Antibody Fv designs against CutA1

The target was the bacterial divalent ion tolerance protein CutA1: MPLDTQTGIQGATPYCIVLTTTADLAQAETLARQIVEARLGACVQLQPIESFYVWKDELCRSPEYRLSIKTRQDRFEALAQFIRAHHGNETPEIVQIPITAGSTDYLQWVDAGTQE

The starting Fv, numbered sequentially along each chain, was: VH: QVQLVQSGAEVKKPGASVKVSCKASGYLAINSLAHWVRQAPGQGLEWVGWILPNYGAVFYAQKFRGRVTMTRDTSISTAYMELSRLRSDDTAVYYCARTGKTRTGYIMVYWGRGTLVTVSS VL: QAVLTQPPSVSGAPGQRVTISCTGSSSNIGAGSKVHWYQQLPGTAPKLLIYGNNYRPSGVPDRFSGSKSGTSASLAITGLQAEDEADYYCQSIDTRTADYVFGGGTQLTVL

Folding the sequences together gives this model.
Amino acid sequence: MPLDTQTGIQGATPYCIVLTTTADLAQAETLARQIVEARLGACVQLQPIESFYVWKDELCRSPEYRLSIKTRQDRFEALAQFIRAHHGNETPEIVQIPITAGSTDYLQWVDAGTQE
Amino acid sequence: QVQLVQSGAEVKKPGASVKVSCKASGYLAINSLAHWVRQAPGQGLEWVGWILPNYGAVFYAQKFRGRVTMTRDTSISTAYMELSRLRSDDTAVYYCARTGKTRTGYIMVYWGRGTLVTVSS
Amino acid sequence: QAVLTQPPSVSGAPGQRVTISCTGSSSNIGAGSKVHWYQQLPGTAPKLLIYGNNYRPSGVPDRFSGSKSGTSASLAITGLQAEDEADYYCQSIDTRTADYVFGGGTQLTVL
Repeated sequence: MPLDTQTGIQGATPYCIVLTTTADLAQAETLARQIVEARLGACVQLQPIESFYVWKDELCRSPEYRLSIKTRQDRFEALAQFIRAHHGNETPEIVQIPITAGSTDYLQWVDAGTQE
Repeated sequence: QVQLVQSGAEVKKPGASVKVSCKASGYLAINSLAHWVRQAPGQGLEWVGWILPNYGAVFYAQKFRGRVTMTRDTSISTAYMELSRLRSDDTAVYYCARTGKTRTGYIMVYWGRGTLVTVSS
Repeated sequence: QAVLTQPPSVSGAPGQRVTISCTGSSSNIGAGSKVHWYQQLPGTAPKLLIYGNNYRPSGVPDRFSGSKSGTSASLAITGLQAEDEADYYCQSIDTRTADYVFGGGTQLTVL
């Protein structure tokens, strides 16, 4: 009768979260609007962060804004190229995190928001 | 050396559509945007939108949404801008501009010579 | 009506210094958006003159300089020459819409 071998989408999905950062809110808001309206991502979440890293043998602390972008994995290359075109840094952080499972209705919403 | 060659002048009647092309030669970064900027006679520059040619992603200025469509053909390195439901105040020179890498990001460095579109009855 | 406000015209004698203002708002220049400047000689396409507020592309003379403060930006031209007679446009990005926005343009006349 009911099968419980399925707990949503099994294994790897065609969806991901792309992470990038900007130094200021103006740039983050601009990128977020462009990404969503160009359908490069379905949703962009902004959050202020503090980054700690070593640069030239010194521990650095930088306030930044993180963009968390819900999108399809097949949009990653286009999205990365867009971010690099609009990012001030020579080597901006651009990484993707595969979504291994998600609620069906949410992932369908992501798919609809990234359709051409 | 980047060169942008635009299609020739067009004369259209109100209500028609126009499609302007911009062919690029020379090196452009894979993430270079193609912008469209217009200039009505005796007036200033007005941004229309951009396309990311390698992937077809587009972003249109608020004023032109619903009337403009930007496309490309990567096989011939050409970007297109189509403006529909033309009216007399769409008469302008339409420039394409491609971004190039600079110290502070990708900026409209390379410009075509423009395409005059005249809308008259 | 342009989002960024520039004086319609400015003039100066050869050798003098002129400035061209570009006034925006809290949603563009005031939000930290960069300002770029373009020179348009009569009958030609715009040419990038200043980018990122104050950087000059290769080939632009050092008598051209840019600055930004608050909600405004300024282009300064020193040692004014006849060939500087052109239209000048500032350009930024409005963070509320993500639109690229231009100033209305300034016609520079060299007396």

All structures and effects on binding were computed, not measured, and rest on how a structure prediction model judged each interface.

The first design, heavy A57L/Y106M, was predicted to bind worse than the start. Heavy Ala57 in CDR-H2 had rested against target Leu40, while heavy Tyr106 in CDR-H3 had lain against target Arg84 and Ala85, sharing a backbone hydrogen bond with the latter. The variant could not be placed reliably, so neither the larger leucine nor the missing ring could be singled out.

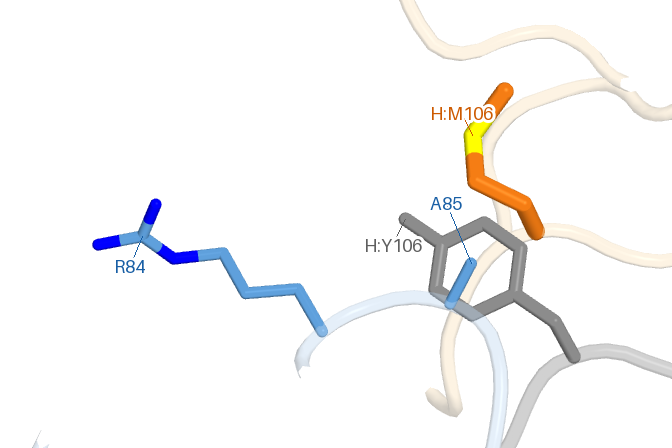
Heavy Y106M near target Arg84 and Ala85, with the old side chain gray, the new one orange and target residues blue. In every panel, a dashed line is a polar contact in that particular model; the text goes by what most predictions agree on, which may be fewer bonds.

Heavy V58K with light R96S was predicted to improve binding and became the current lead. Heavy residue 58 only grazed target Glu37 and Ala38 either way. Light residue 96 in CDR-L3 kept its backbone hydrogen bond to target Arg33, and heavy framework Arg65 gained packing against target Glu37. Removing a positive charge beside that target arginine may have helped, although the swaps were not separated.

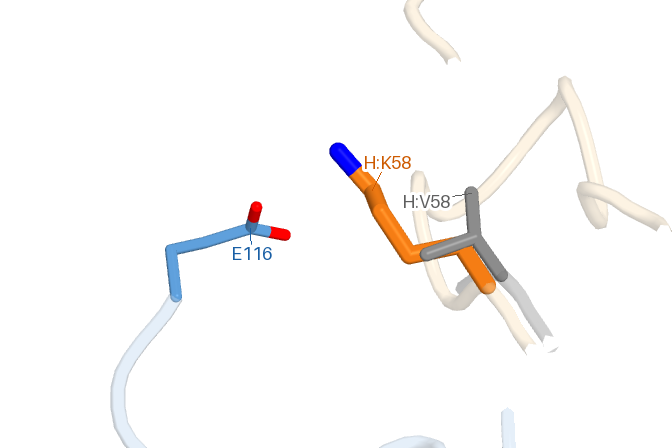
Heavy V58K with target Glu116.

Predicted affinity was much lower with heavy G56R/A57L. Heavy Gly56 had brushed target Glu116 and heavy Ala57 had met target Leu40, but the new complex was too uncertain to interpret. Both designs containing heavy Leu57 lost ground, suggesting limited room here.

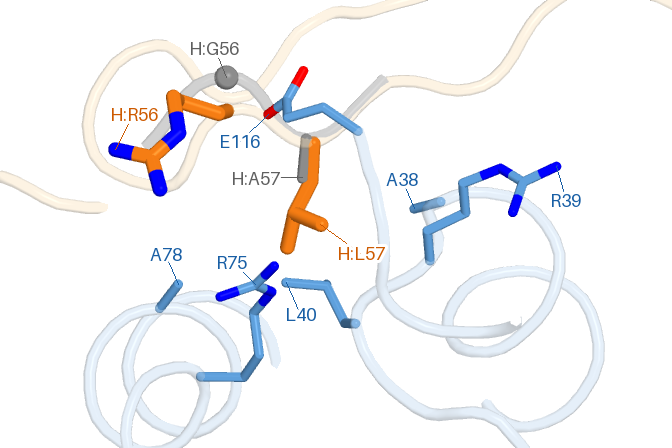
Heavy G56R/A57L laid onto the earlier pose, with target Ala38, Arg39, Leu40, Arg75, Ala78 and Glu116.

Combining heavy I30F with light I93L was predicted to impair binding severely. In the current lead, heavy Ile30 in CDR-H1 leaned on target Gln81 and light Ile93 just reached target Thr30. Both swaps altered shape while preserving hydrophobicity, but without a dependable pose the cause remained open.

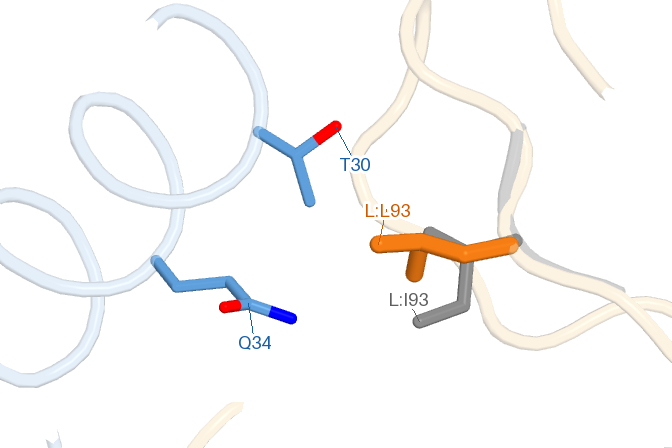
Light I93L superimposed on the earlier pose, with target Thr30 and Gln34.

Heavy L33V/G56A was predicted to bind far worse. Heavy Leu33 had sat against target His86, and heavy Gly56 had skimmed target Glu116. Valine has less reach than leucine, and alanine restricts backbone angles that glycine allows. Either could have mattered, though the variant gave no trustworthy contacts.

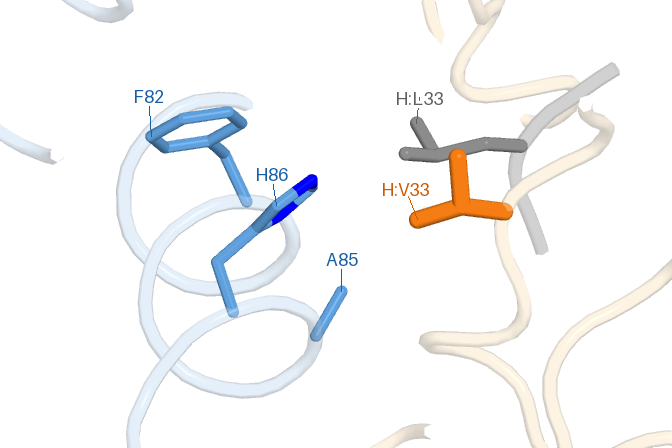
Heavy L33V beside target Phe82, Ala85 and His86.

Light A98Y/Y100S was predicted to diminish binding. Light Ala98 had nestled against target Arg33 and Gln34, whereas light Tyr100 had only marginal contact with target Gln34 and His86. A ring in the alanine's place may have crowded the target helix, but the binding mode was unresolved.

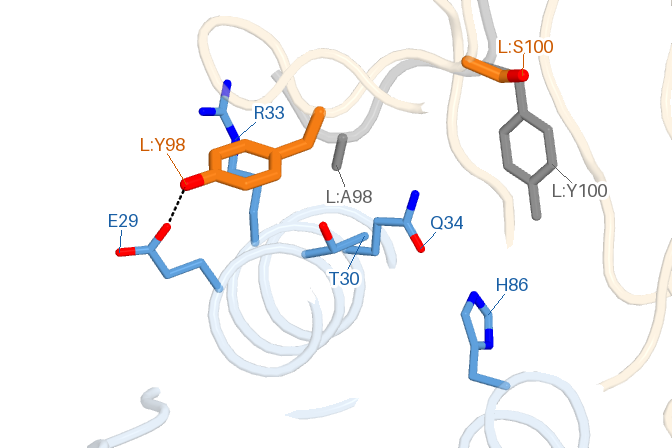
Light A98Y/Y100S with target Glu29, Thr30, Arg33, Gln34 and His86.

With heavy I30T/T104S, predicted affinity was higher, and both swaps were carried forward. Heavy Thr30 touched target Gln81 more lightly than isoleucine had, and heavy residue 104 had no consistent target contact before or after. A small polar side chain may suit the neighborhood of a glutamine, but the contacts did not explain the gain.

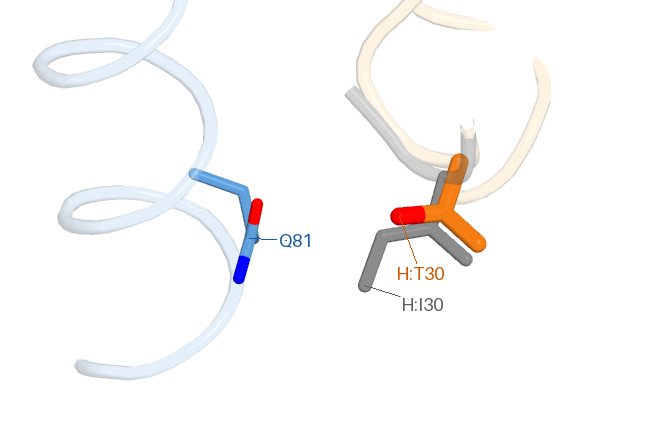
Heavy I30T beside target Gln81.

Heavy N31D/T102H was predicted to bind much worse than this new lead. Heavy Asn31 had hydrogen-bonded to both the backbone and side chain of target Gln81 and fitted against that residue and target Ala85, while heavy Thr102 had no stable partner. No reliable pose emerged. Aspartate lacks asparagine's side-chain hydrogen bond donor, which offered one possible cause.

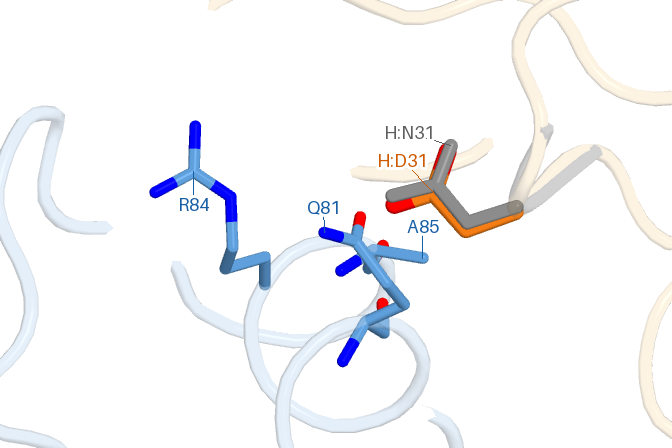
Heavy N31D laid onto the earlier pose, with target Gln81, Arg84 and Ala85.

Heavy N31D/N54D also gave far lower predicted affinity. Heavy Asp31 lost the hydrogen bonds to target Gln81 but formed a salt bridge with target Arg84. Heavy residue 54, previously unengaged, now hydrogen-bonded to target Gln81, as did heavy Thr30, and light Ala98 gained a backbone hydrogen bond to target Gln34. These additions apparently could not offset losing the amide or bringing two negative charges into the interface.

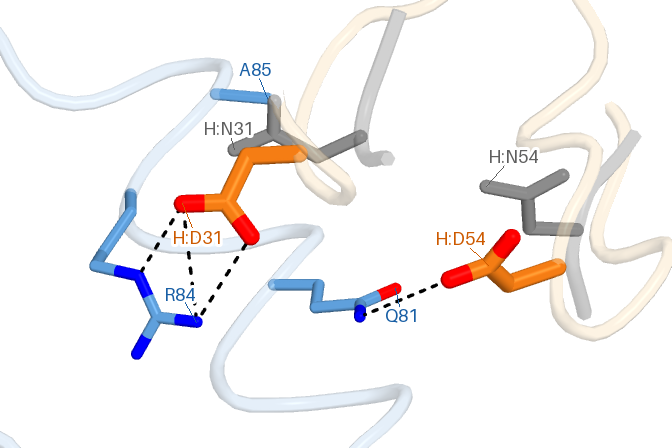
Heavy N31D/N54D with target Gln81, Arg84 and Ala85.

Heavy T102H with light Y100L was predicted to boost binding greatly and became the current lead. The new residues touched little: heavy His102 came just within reach of target Gly88 and Asn89, and light Leu100 grazed target Gln34 but no longer His86. Elsewhere, heavy Trp50 gained packing and a hydrogen bond with target Gln34, and heavy Gly105 bonded backbone to backbone with target Ala85. Meanwhile heavy Asn31 lost its bond to the target Gln81 side chain, and heavy Leu33 and Tyr106 lost packing against target His86 and Ala85, respectively.

The benefit therefore seemed indirect, perhaps because the smaller leucine let neighbors settle around target Gln34, though neither swap was isolated. The presence of heavy His102 here also suggested that heavy N31D had been the liability in their earlier pairing.

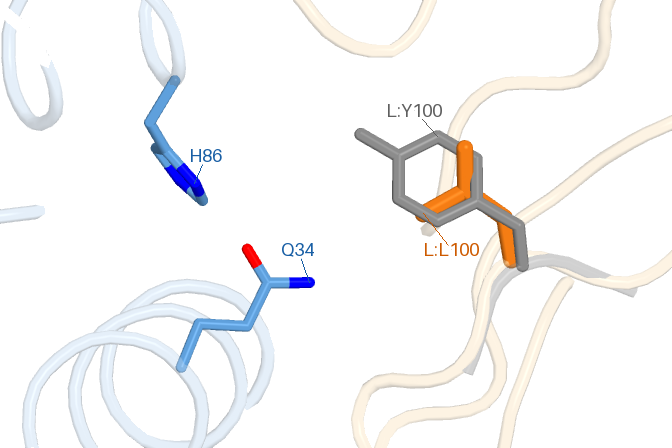
Light Y100L beside target Gln34 and His86.

Heavy Y106R with light T97S was predicted to diminish binding sharply. In the current lead, heavy Tyr106 lay against target Gln34 and His86 and hydrogen-bonded to both, while light Thr97 scarcely met target Arg33. The variant's placement was uncertain, but exchanging a well-engaged ring for a flexible, charged chain seemed the likelier cause.

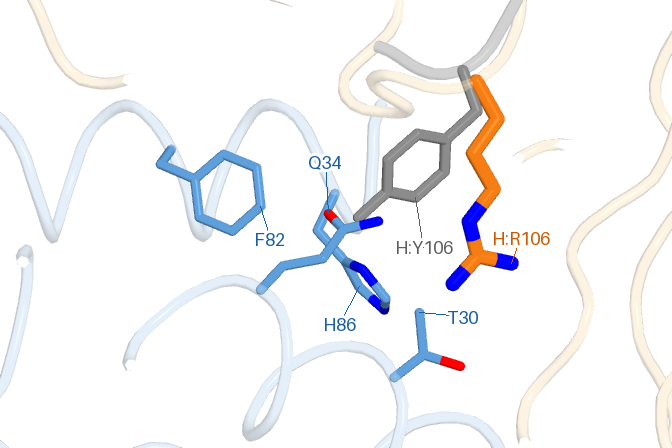
Heavy Y106R superimposed on the earlier pose, with target Thr30, Gln34, Phe82 and His86.

For heavy S104F with light S96T, predicted affinity was much lower. Heavy Ser104 had skirted target Ala85, His86 and Gly88, whereas phenylalanine pressed against Gly88. Light Thr96 turned a faint contact with target Arg33 into a backbone hydrogen bond, and heavy Leu33 regained target His86. However, heavy Asn31 lost its bond to the target Gln81 backbone and its packing with target Ala85, and heavy Arg65 lost packing with target Glu37. The bulky ring may have shifted the Fv away from more valuable contacts.

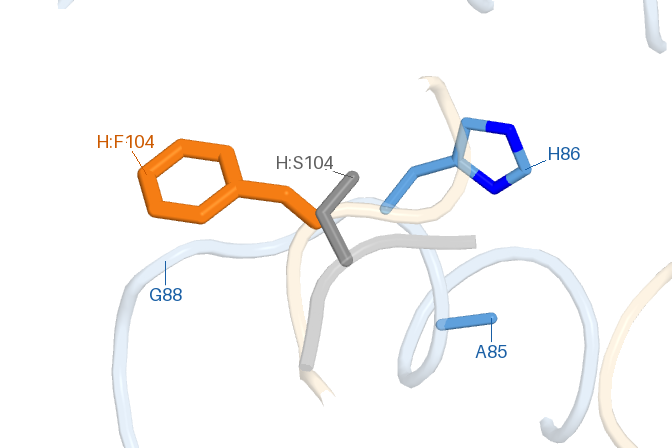
Heavy S104F with target Ala85, His86 and Gly88.

Heavy S104N with light S96D was predicted to bind worse. Glancing contacts gave way to backbone hydrogen bonds, from heavy Asn104 to target Ala85 and from light Asp96 to target Arg33. Yet heavy Trp50 lost its hydrogen bond to target Gln34, which may have outweighed them.

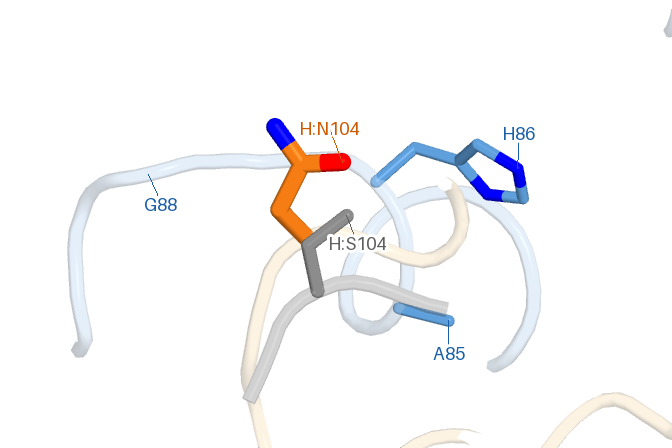
Heavy S104N beside target Ala85, His86 and Gly88.

Heavy K58V/S104T was predicted to impair binding markedly. The restored heavy Val58 brushed target Glu37 and Ala38 as lysine had, and heavy Thr104 kept faint contact with target Ala85 and Gly88 but not His86. The bond between heavy Trp50 and target Gln34 again disappeared, although the contacts did not fully explain so large a drop.

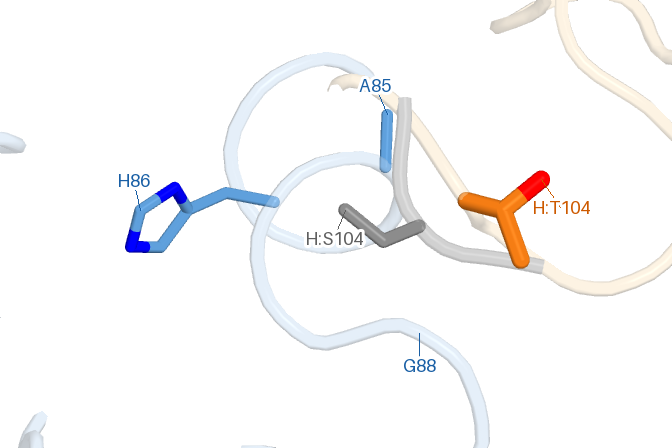
Heavy S104T near target Ala85, His86 and Gly88.

The best design overall carried heavy I30T/V58K/T102H/T104S and light R96S/Y100L. It had a confidently modelled interface and was predicted to bind far better than the start. Its sequence was: VH: QVQLVQSGAEVKKPGASVKVSCKASGYLATNSLAHWVRQAPGQGLEWVGWILPNYGAKFYAQKFRGRVTMTRDTSISTAYMELSRLRSDDTAVYYCARTGKHRSGYIMVYWGRGTLVTVSS VL: QAVLTQPPSVSGAPGQRVTISCTGSSSNIGAGSKVHWYQQLPGTAPKLLIYGNNYRPSGVPDRFSGSKSGTSASLAITGLQAEDEADYYCQSIDTSTADLVFGGGTQLTVL

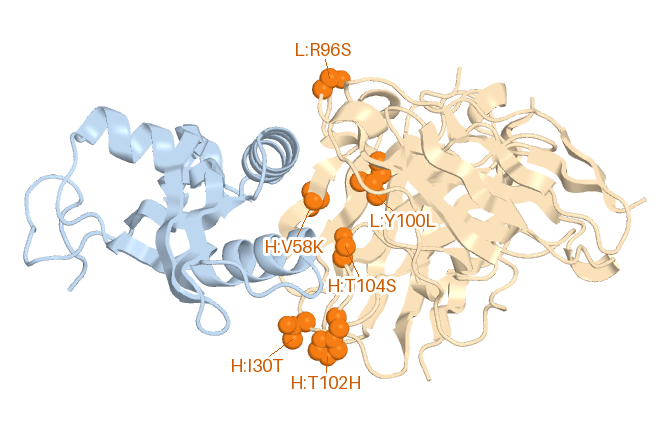
The final complex, with the target pale blue, the binder pale orange and side chains that differ from the start as orange spheres.

Taken together, the predictions favored aromatic side chains against the target's helices, especially rings able to hydrogen-bond. Heavy Trp50 engaged target Gln34 and Phe82, and heavy Tyr106 bridged target Gln34 and His86. Heavy Tyr55 covered target Glu77, Ala78 and Gln81, and heavy Phe59 met target Gln34 and Glu37. Around them, the favored interface had an amide at heavy 31 for the target Gln81 backbone, an arginine at heavy 65 for a salt bridge with target Glu37, and aliphatic chains at heavy 33 and light 93 for target Phe82 and Thr30. Light Thr95 and Ala98 supplied backbone hydrogen bonds to target Arg33 and Gln34.

With the caution that every swap was tested in a pair, the predictions also favored small residues at heavy 30, 56, 57 and 104 and light 96 and 98, lysine at heavy 58, and light Leu100 together with heavy His102. They disfavored aspartate at heavy 31, replacing heavy Tyr106, enlarging the small positions, and gaining new contacts at the expense of those made by heavy Asn31 and Trp50.